The target was an HTH hxlR-type domain-containing protein from Actinomycetes, or possibly one domain of it: MVTMAGAGRDCSIANALGVVGERWSLLALREVLLGERRFDQIARNTGASRDILAARLRTLVERGVLAKVRYQEHPPRYEYVPTEAGRALRPILLGLMEWGDRYVTDGPGPTRWEHDCGAELHPEMVCGHCHAPVLPGTTTLVRLGQVR

The starting design was a 78-residue minibinder: GETIPEKRARLQAELRKAQSDLKDDQAQRAESLGRFQAAERSGSPELPAERQAFEALELSVKEGQDYIRHLQQRIAAL

Predicted starting complex, target first:
Amino acid sequence: MVTMAGAGRDCSIANALGVVGERWSLLALREVLLGERRFDQIARNTGASRDILAARLRTLVERGVLAKVRYQEHPPRYEYVPTEAGRALRPILLGLMEWGDRYVTDGPGPTRWEHDCGAELHPEMVCGHCHAPVLPGTTTLVRLGQVR
Amino acid sequence: GETIPEKRARLQAELRKAQSDLKDDQAQRAESLGRFQAAERSGSPELPAERQAFEALELSVKEGQDYIRHLQQRIAAL
Repeated sequence: MVTMAGAGRDCSIANALGVVGERWSLLALREVLLGERRFDQIARNTGASRDILAARLRTLVERGVLAKVRYQEHPPRYEYVPTEAGRALRPILLGLMEWGDRYVTDGPGPTRWEHDCGAELHPEMVCGHCHAPVLPGTTTLVRLGQVR
Repeated sequence: GETIPEKRARLQAELRKAQSDLKDDQAQRAESLGRFQAAERSGSPELPAERQAFEALELSVKEGQDYIRHLQQRIAAL
């Protein structure tokens, strides 16, 4: 549940957090992106209470991040599959993992990925136009959302 | 650290899992297509959910096919 304490700055980050900013929302999505599509497996792997996880998955489906797919008819049983919007969050989750490994995790990170280049994956944000890294001093603010 | 035989065995196991997952996704996509088409014909209030499910499974199948090709290429390069 997102609590609106007052008007804040109009921004796309806040809009995204309205979808994925509740506790366990991104972790549930992470599990689905890893291939754990069924409620019981997601609950076990995240450690979220079942009532909270059900609410998070419902929001992710309602907001178009996950699709709920029937895999059995009698009785009806469902699993979760990421949509295009859900899949688009995968590199963002990998970036969050890199940040967590660098600034929070003590020692080597617990999850390691190999990139096609043959090296351990270390994701980096680049400009989509020129592919140069997004670094301090490489951007200029053009328009800032208004506070309401 | 990992030897070539160990890497081959790991990639071959991952390939078998990816092939099984793709088979499951293809079966689910076929069933989902049927439900989506039925919802279109009947004007069902479930049409938006059925479309979303089918489209998500289409992406899952495409991703699985690409991943299998990737794994096969990695194994062949050993």

The binder's two helices lay across target strands carrying Ala67, Val69 and Val81, a small nonpolar patch. Around it, the target offered positive charges, including Arg37 and Arg87, and negative ones, including Glu73, Glu114 and Asp116 in loops.

All structures here were predicted, and every verdict on binding was computed from them rather than measured. Each variant was made from the best design so far, called the parent.

## Variant 1: Q52L/A53K/R74K

On the binder's second helix, Gln52 rested against target Ala67 and Thr83, Ala53 grazed the same strand, and Arg74 paired with target Glu114. The variant was predicted to bind worse.

Lys53 reached target Val69 and Lys74 kept the salt bridge, but Leu52 retained only Thr83. Binder Arg35 also lost a hydrogen bond to the backbone of target Arg70, so scattered losses may have outweighed the gains.

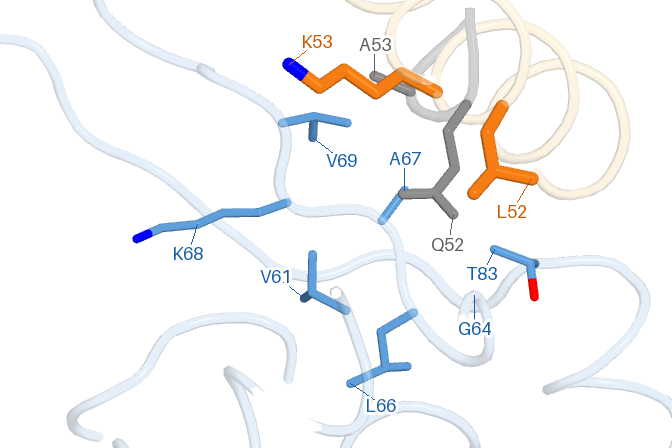
Q52L and A53K beside target Ala67, Val69 and Thr83, with old side chains gray, new ones orange and target residues blue. These views use one predicted model apiece and draw its polar contacts as dashes; the description keeps to bonds found in a majority of the models.

## Variant 2: D25P/A56S/E63R

Binder Asp25 formed a salt bridge with target Arg37, Ala56 sat against Val81, and Glu63 paired with Arg87 and Arg90. This combination was expected to be a far weaker binder.

No reliable pose emerged. Proline may have disturbed the first helix, and Arg63 would have brought positive charge toward the target's arginines.

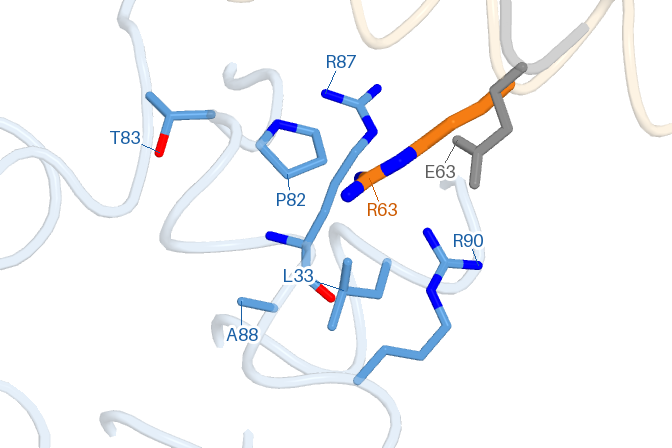
E63R laid onto the parent's pose, near target Arg87 and Arg90.

## Variant 3: L59H/S60N/R74T

In the parent, Leu59 leaned on target Glu84 and Arg87, Ser60 hydrogen-bonded to Arg37, and Arg74 bridged to Glu114. Replacing all three was predicted to be strongly deleterious.

The complex could not be modelled with confidence, though losing both leucine's nonpolar surface and arginine's charge was a plausible cause.

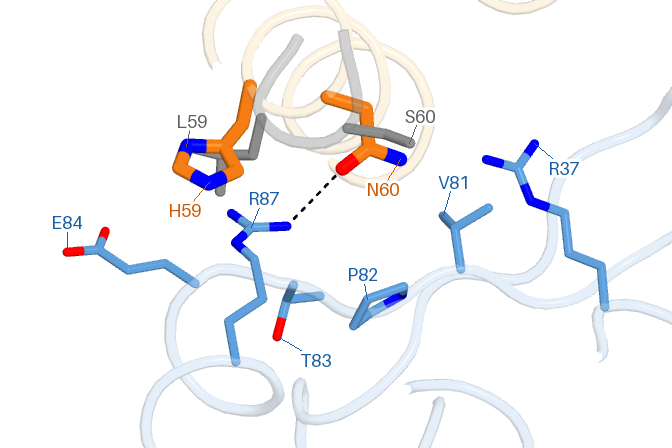
S60N and L59H with target Arg37, Glu84 and Arg87.

## Variant 4: R35K/Q52T/S60P

Binder Arg35 engaged target Arg70 and Glu73, while Gln52 touched Ala67 and Thr83 and Ser60 bonded to Arg37. The replacements were expected to reduce affinity sharply.

The binder's placement became uncertain. Proline lacks the backbone hydrogen that helices rely on, making it a suspect, although it was not tested alone.

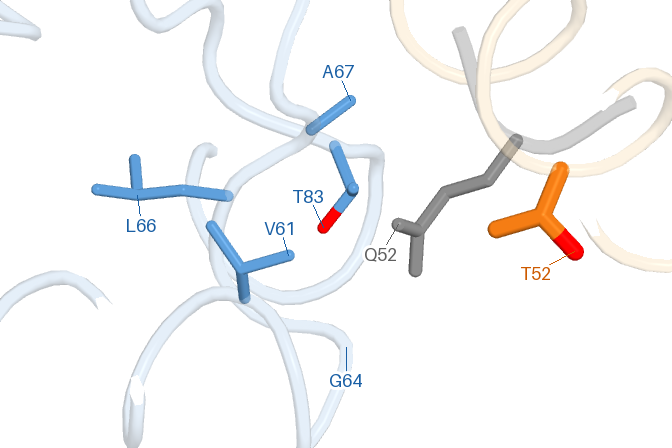
Q52T laid onto the parent's pose, beside target Ala67 and Thr83.

## Variant 5: K7L/A56S/E63D

Lys7 only brushed target Glu114, whereas Ala56 contacted target Val81 and Glu63 reached target Arg87 and Arg90. The result was a much poorer predicted binder.

There was no dependable pose to inspect. Serine may have been too polar beside valine, and aspartate keeps glutamate's charge but shortens its reach.

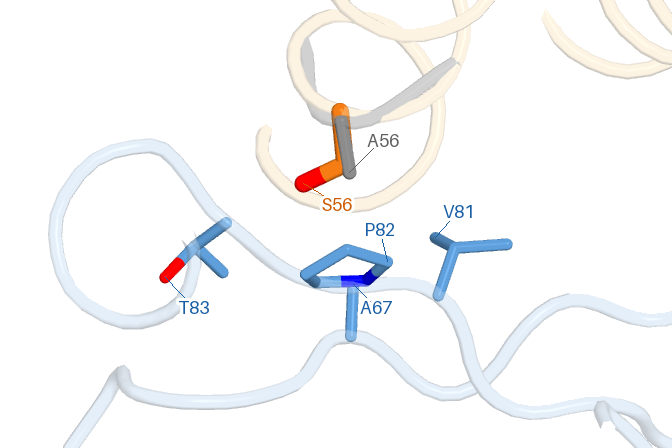
A56S near target Ala67, Val81, Pro82 and Thr83.

## Variant 6: Q28L/Q52M/H70N

Binder Gln28 hydrogen-bonded to target Glu79, Gln52 lay against Ala67 and Thr83, and His70 touched and hydrogen-bonded to Asp116. This variant was predicted to bind better and became the parent.

Leu28 traded the hydrogen bond for packing against target Tyr71, whose aromatic ring plausibly suited a nonpolar neighbour. Met52 and Asn70 kept their predecessors' partners. Binder Arg74 gained contact with target Asp116, while Glu63 lost target Arg90. No single replacement could be credited.

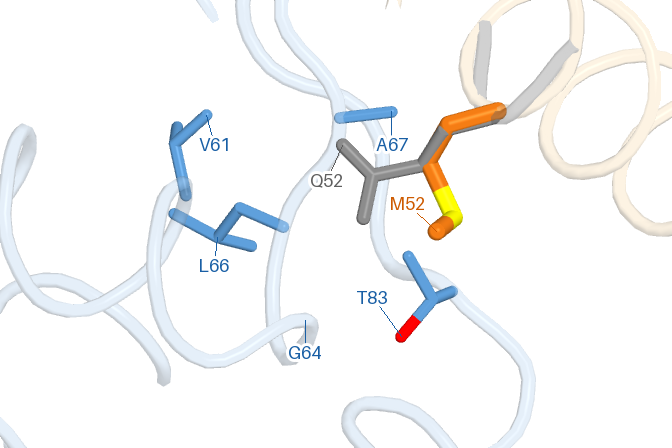
Q52M beside target Gly64, Ala67 and Thr83.

## Variant 7: L28K/A53L/L57K

Leu28 now rested on target Tyr71 and Leu57 on target Val69, with Ala53 skimming the strand nearby. Predicted binding was far worse after these replacements.

No convincing complex formed in the model. The lysines probably suited those nonpolar contacts poorly, and Leu53 may have added crowding.

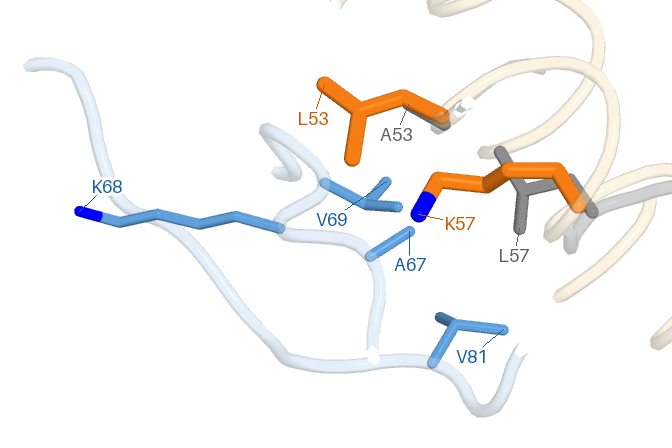
A53L and L57K laid onto the parent's pose, near target Ala67, Val69 and Val81.

## Variant 8: D25H/L57R/E63H

Binder Asp25 and Glu63 paired with target Arg37 and Arg87 respectively, and Leu57 covered Val69. The set was predicted to be highly deleterious.

Neither histidine kept its salt bridge. Arg57 still touched target Val69 and paired with Glu79, but sat close to the target's Arg37. Removing two acids and adding a base probably mismatched this arginine-bearing surface.

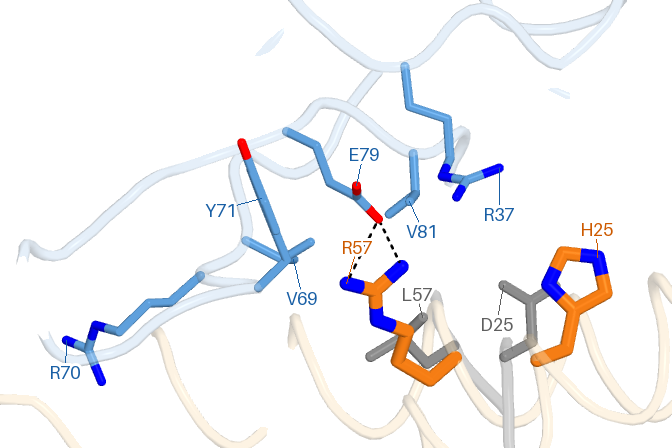
L57R and D25H with target Arg37, Val69 and Glu79.

## Variant 9: R10P/L59Y/R74L

Arg10 and Arg74, one on each binder helix, both paired with target Glu114, while Leu59 contacted target Glu84 and Arg87. A much weaker binder was expected from these changes.

Pro10 and Leu74 made no lasting target contact. Tyr59 hydrogen-bonded to target Glu84 but left Arg87, apparently a poor return for the lost salt bridges.

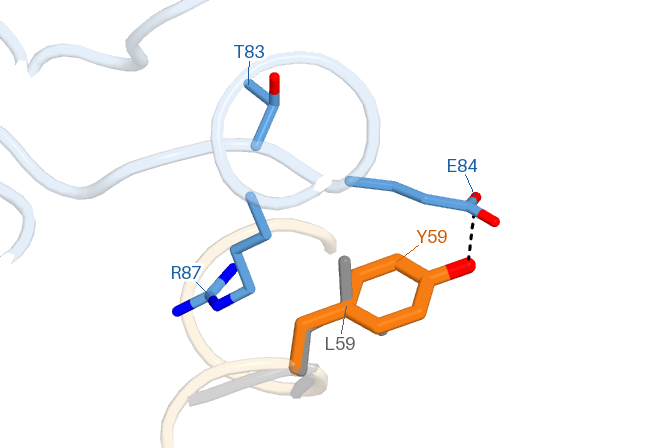
L59Y beside target Thr83, Glu84 and Arg87.

## Variant 10: L11Y/L57S/E63D

Binder Leu11 scarcely reached target Glu114, Leu57 sat on Val69, and Glu63 paired with Arg87. The variant was predicted to bind far worse.

Tyr11 gained a hydrogen bond to target Glu114, and Asp63 kept the salt bridge. Ser57, however, left target Val69 and only grazed Val81, suggesting that nonpolar bulk mattered there.

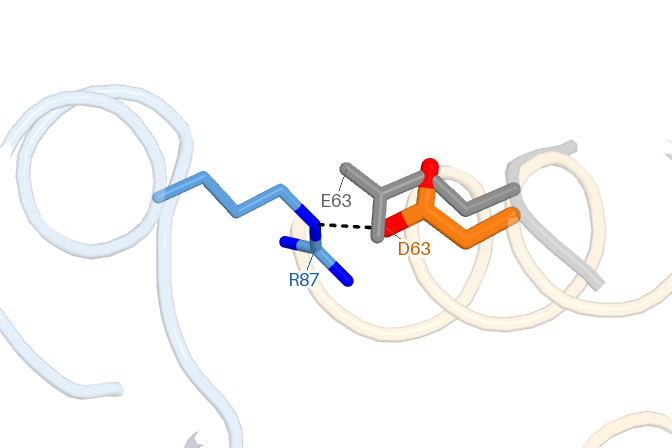
E63D with target Arg87.

## Variant 11: R10N/L28E/L57E

Arg10 bridged to target Glu114, and the two leucines met target Tyr71 and Val69. Replacing them was expected to reduce affinity greatly.

The pose was unresolved. Burying glutamates where leucines had been would likely be costly, especially near target Glu79.

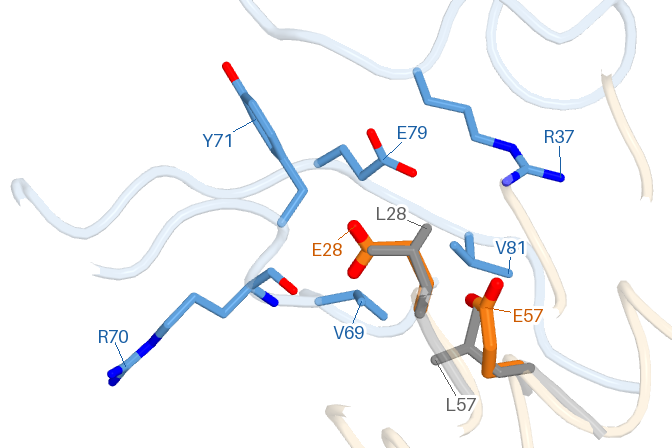
L28E and L57E laid onto the parent's pose, near target Val69, Tyr71 and Glu79.

## Variant 12: A13E/L28Q/S60Q

Binder Ala13 had no steady partner, Leu28 touched target Tyr71, and Ser60 bonded to target Arg37. This was a far poorer predicted binder, with no trustworthy pose.

The starting design had accommodated Gln28, so suspicion fell more on the larger side chain at position 60, without excluding Glu13.

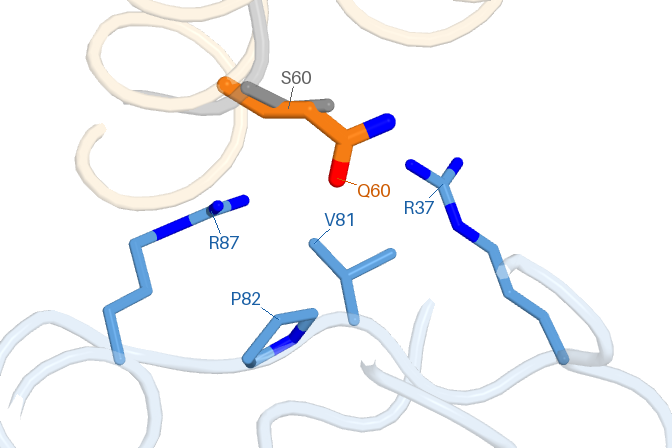
S60Q laid onto the parent's pose, among target Arg37, Val81, Pro82 and Arg87.

## Variant 13: M52Y/S60L/R74N

The parent's Met52 lay against target Ala67 and Thr83, Ser60 bonded to Arg37, and Arg74 engaged Glu114 and Asp116. The changes were predicted to be severely deleterious.

Tyr52 and Asn74 hardly reached the target. Leu60 met target Val81, but binder Ala56 lost that contact and Arg10 lost its salt bridge. The bulkier residues may have shifted the binder.

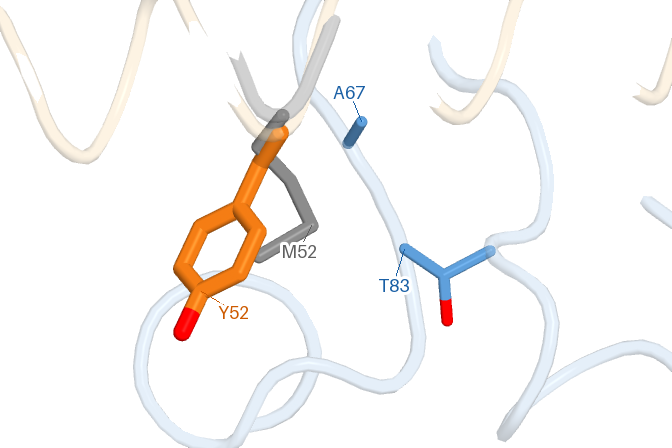
M52Y beside target Ala67 and Thr83.

## Variant 14: K7H/R10H/M52Y

In this parent, Lys7 and Arg10 both formed salt bridges with target Glu114, and Met52 contacted target Ala67 and Thr83. The variant was expected to be a much weaker binder.

It could not be placed reliably. Histidine is mostly uncharged at neutral pH, so attraction to Glu114 probably faded, and tyrosine may again have fitted poorly.

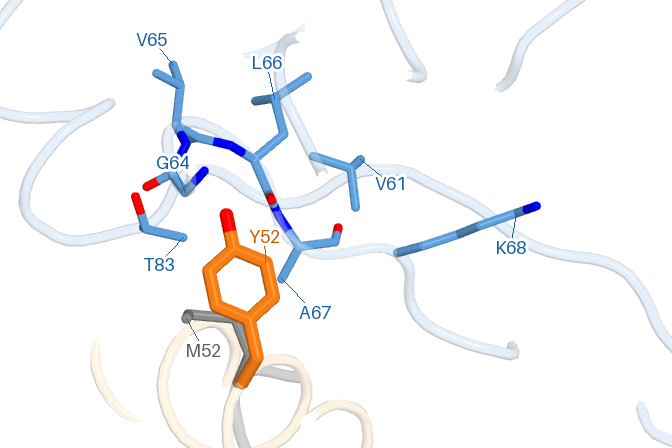
M52Y laid onto the parent's pose, near target Gly64, Ala67 and Thr83.

## Variant 15: R35Q/L59Q/S60E

Binder Arg35 held target Arg70 and Glu73, Leu59 touched Glu84 and Arg87, and Ser60 bonded to Arg37. Predicted affinity fell steeply.

Glu60 gained salt bridges with target Arg37 and Arg87, and Gln59 bonded to the backbone of target Glu84. Yet Gln35 only brushed its partners, Met52 lost target Ala67, and Ala56 lost target Val81. The new polar contacts apparently could not repay those losses.

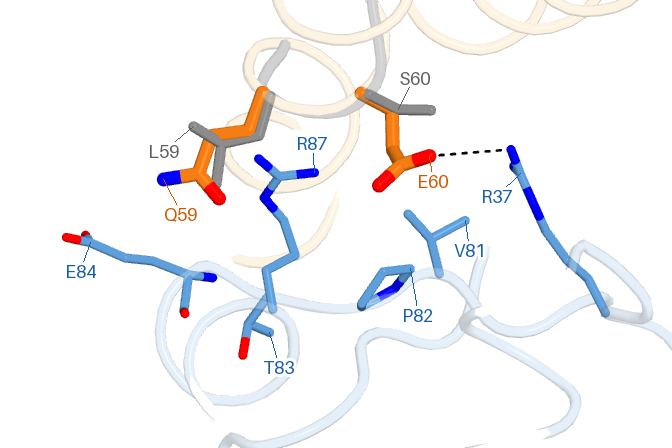
S60E and L59Q with target Arg37, Val81, Glu84 and Arg87.

## Variant 16: E14L/Y67K/Q73R

Glu14 on the binder's first helix and Tyr67 and Gln73 on its second had no steady contact with the target. Their replacement was predicted to be beneficial, and this variant became the parent.

The new residues had no steady partners either, so their contacts did not explain the gain. Added positive charge might have complemented the target's acidic loop around Asp116.

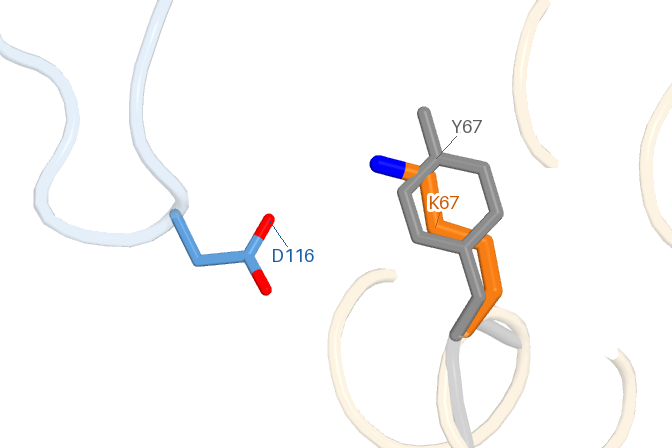
Y67K with target Asp116.

## Variant 17: L28Y/E63T/R74K

Binder Leu28 rested on target Tyr71, Glu63 paired with Arg87, and Arg74 engaged Glu114 and Asp116. The variant was predicted to bind worse.

Tyr28 kept target Tyr71 and added a hydrogen bond to Arg38, while Lys74 moved its salt bridge to target Asp116. Thr63 barely reached target Arg87 and binder Arg10 lost Glu114, which probably outweighed the new bond.

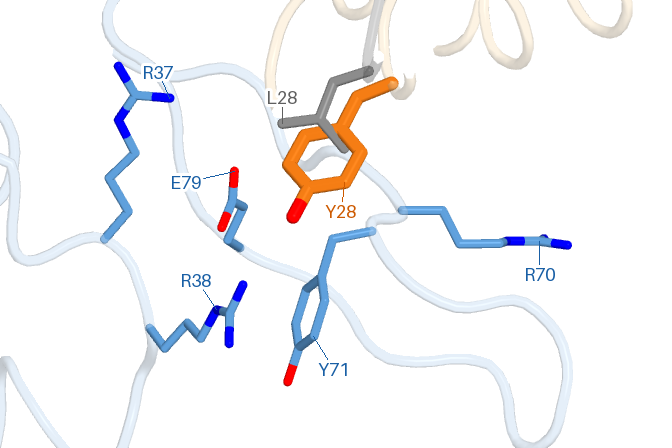
L28Y near target Arg38, Tyr71 and Glu79.

## Variant 18: R10K/R35Y/S60Y

Binder Arg10 paired with target Glu114, Arg35 contacted Arg70 and Glu73, and Ser60 now hydrogen-bonded to Arg87. These replacements gave a much poorer predicted binder.

Lys10 kept its salt bridge, but Tyr35 lost the one to target Glu73. Tyr60 lay against target Arg37 and Pro82 while binder Ala56 again lost Val81, consistent with bulk at position 60 propping the helix away.

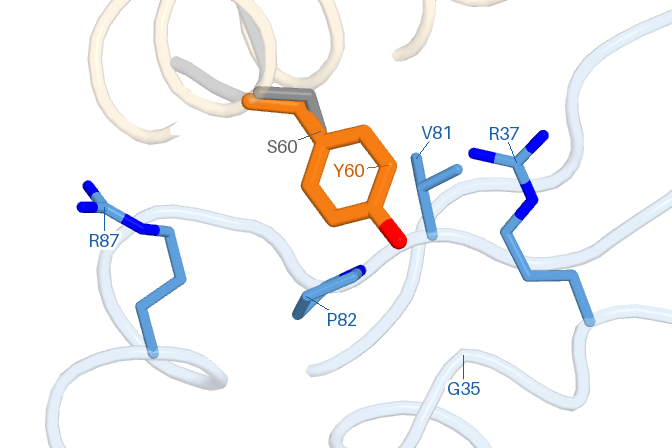
S60Y among target Arg37, Val81, Pro82 and Arg87.

## Variant 19: E31K/M52Q/R73Q

Binder Glu31 and Arg73 lacked steady partners, while Met52 touched target Gly64, Ala67 and Thr83. The combination was predicted to be roughly neutral, and the parent was kept.

Gln52 retained target Ala67 and Thr83, and the other two residues stayed unengaged. Unless opposing effects cancelled, neither Met52 nor Arg73 had been essential to the earlier gains.

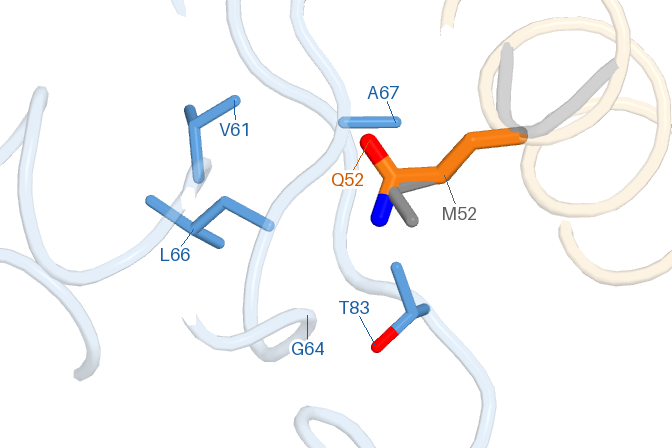
M52Q beside target Gly64, Ala67 and Thr83.

## The resulting design

The best design was variant 16, combining Q28L/Q52M/H70N with E14L/Y67K/Q73R: GETIPEKRARLQALLRKAQSDLKDDQALRAESLGRFQAAERSGSPELPAERMAFEALELSVKEGQDKIRNLQRRIAAL

Its interface was modelled with confidence, and it was expected to be a far stronger binder than the starting design.

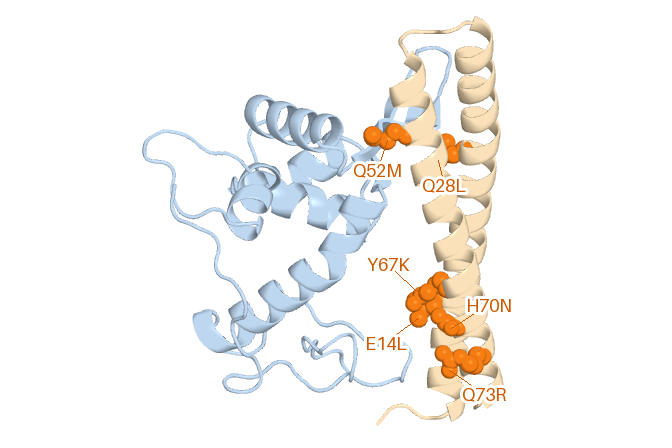
The final complex, with the target pale blue, the binder pale orange and side chains that differ from the start as orange spheres.

Because replacements always came in threes, preferences at single positions remained inferences. At the centre, the predictions favored nonpolar binder residues: Leu28 on target Tyr71, Leu57 on Val69, a small Ala56 on Val81, and Leu59 along Glu84 and Arg87. Binder position 60 did best with a small, hydrogen-bonding serine, while position 52 accepted flexible methionine or glutamine.

Around that centre, they favored complementary charges: binder Asp25 and Glu63 for target Arg37 and Arg87, binder Arg35 for target Glu73, and binder Arg10 and Arg74 for target Glu114. A polar residue at binder position 70 supplied a hydrogen bond to target Asp116. The predictions argued against prolines in the helices, charged residues in place of the central leucines, removal of these salt bridges, and larger side chains at position 60, even when those made new contacts of their own.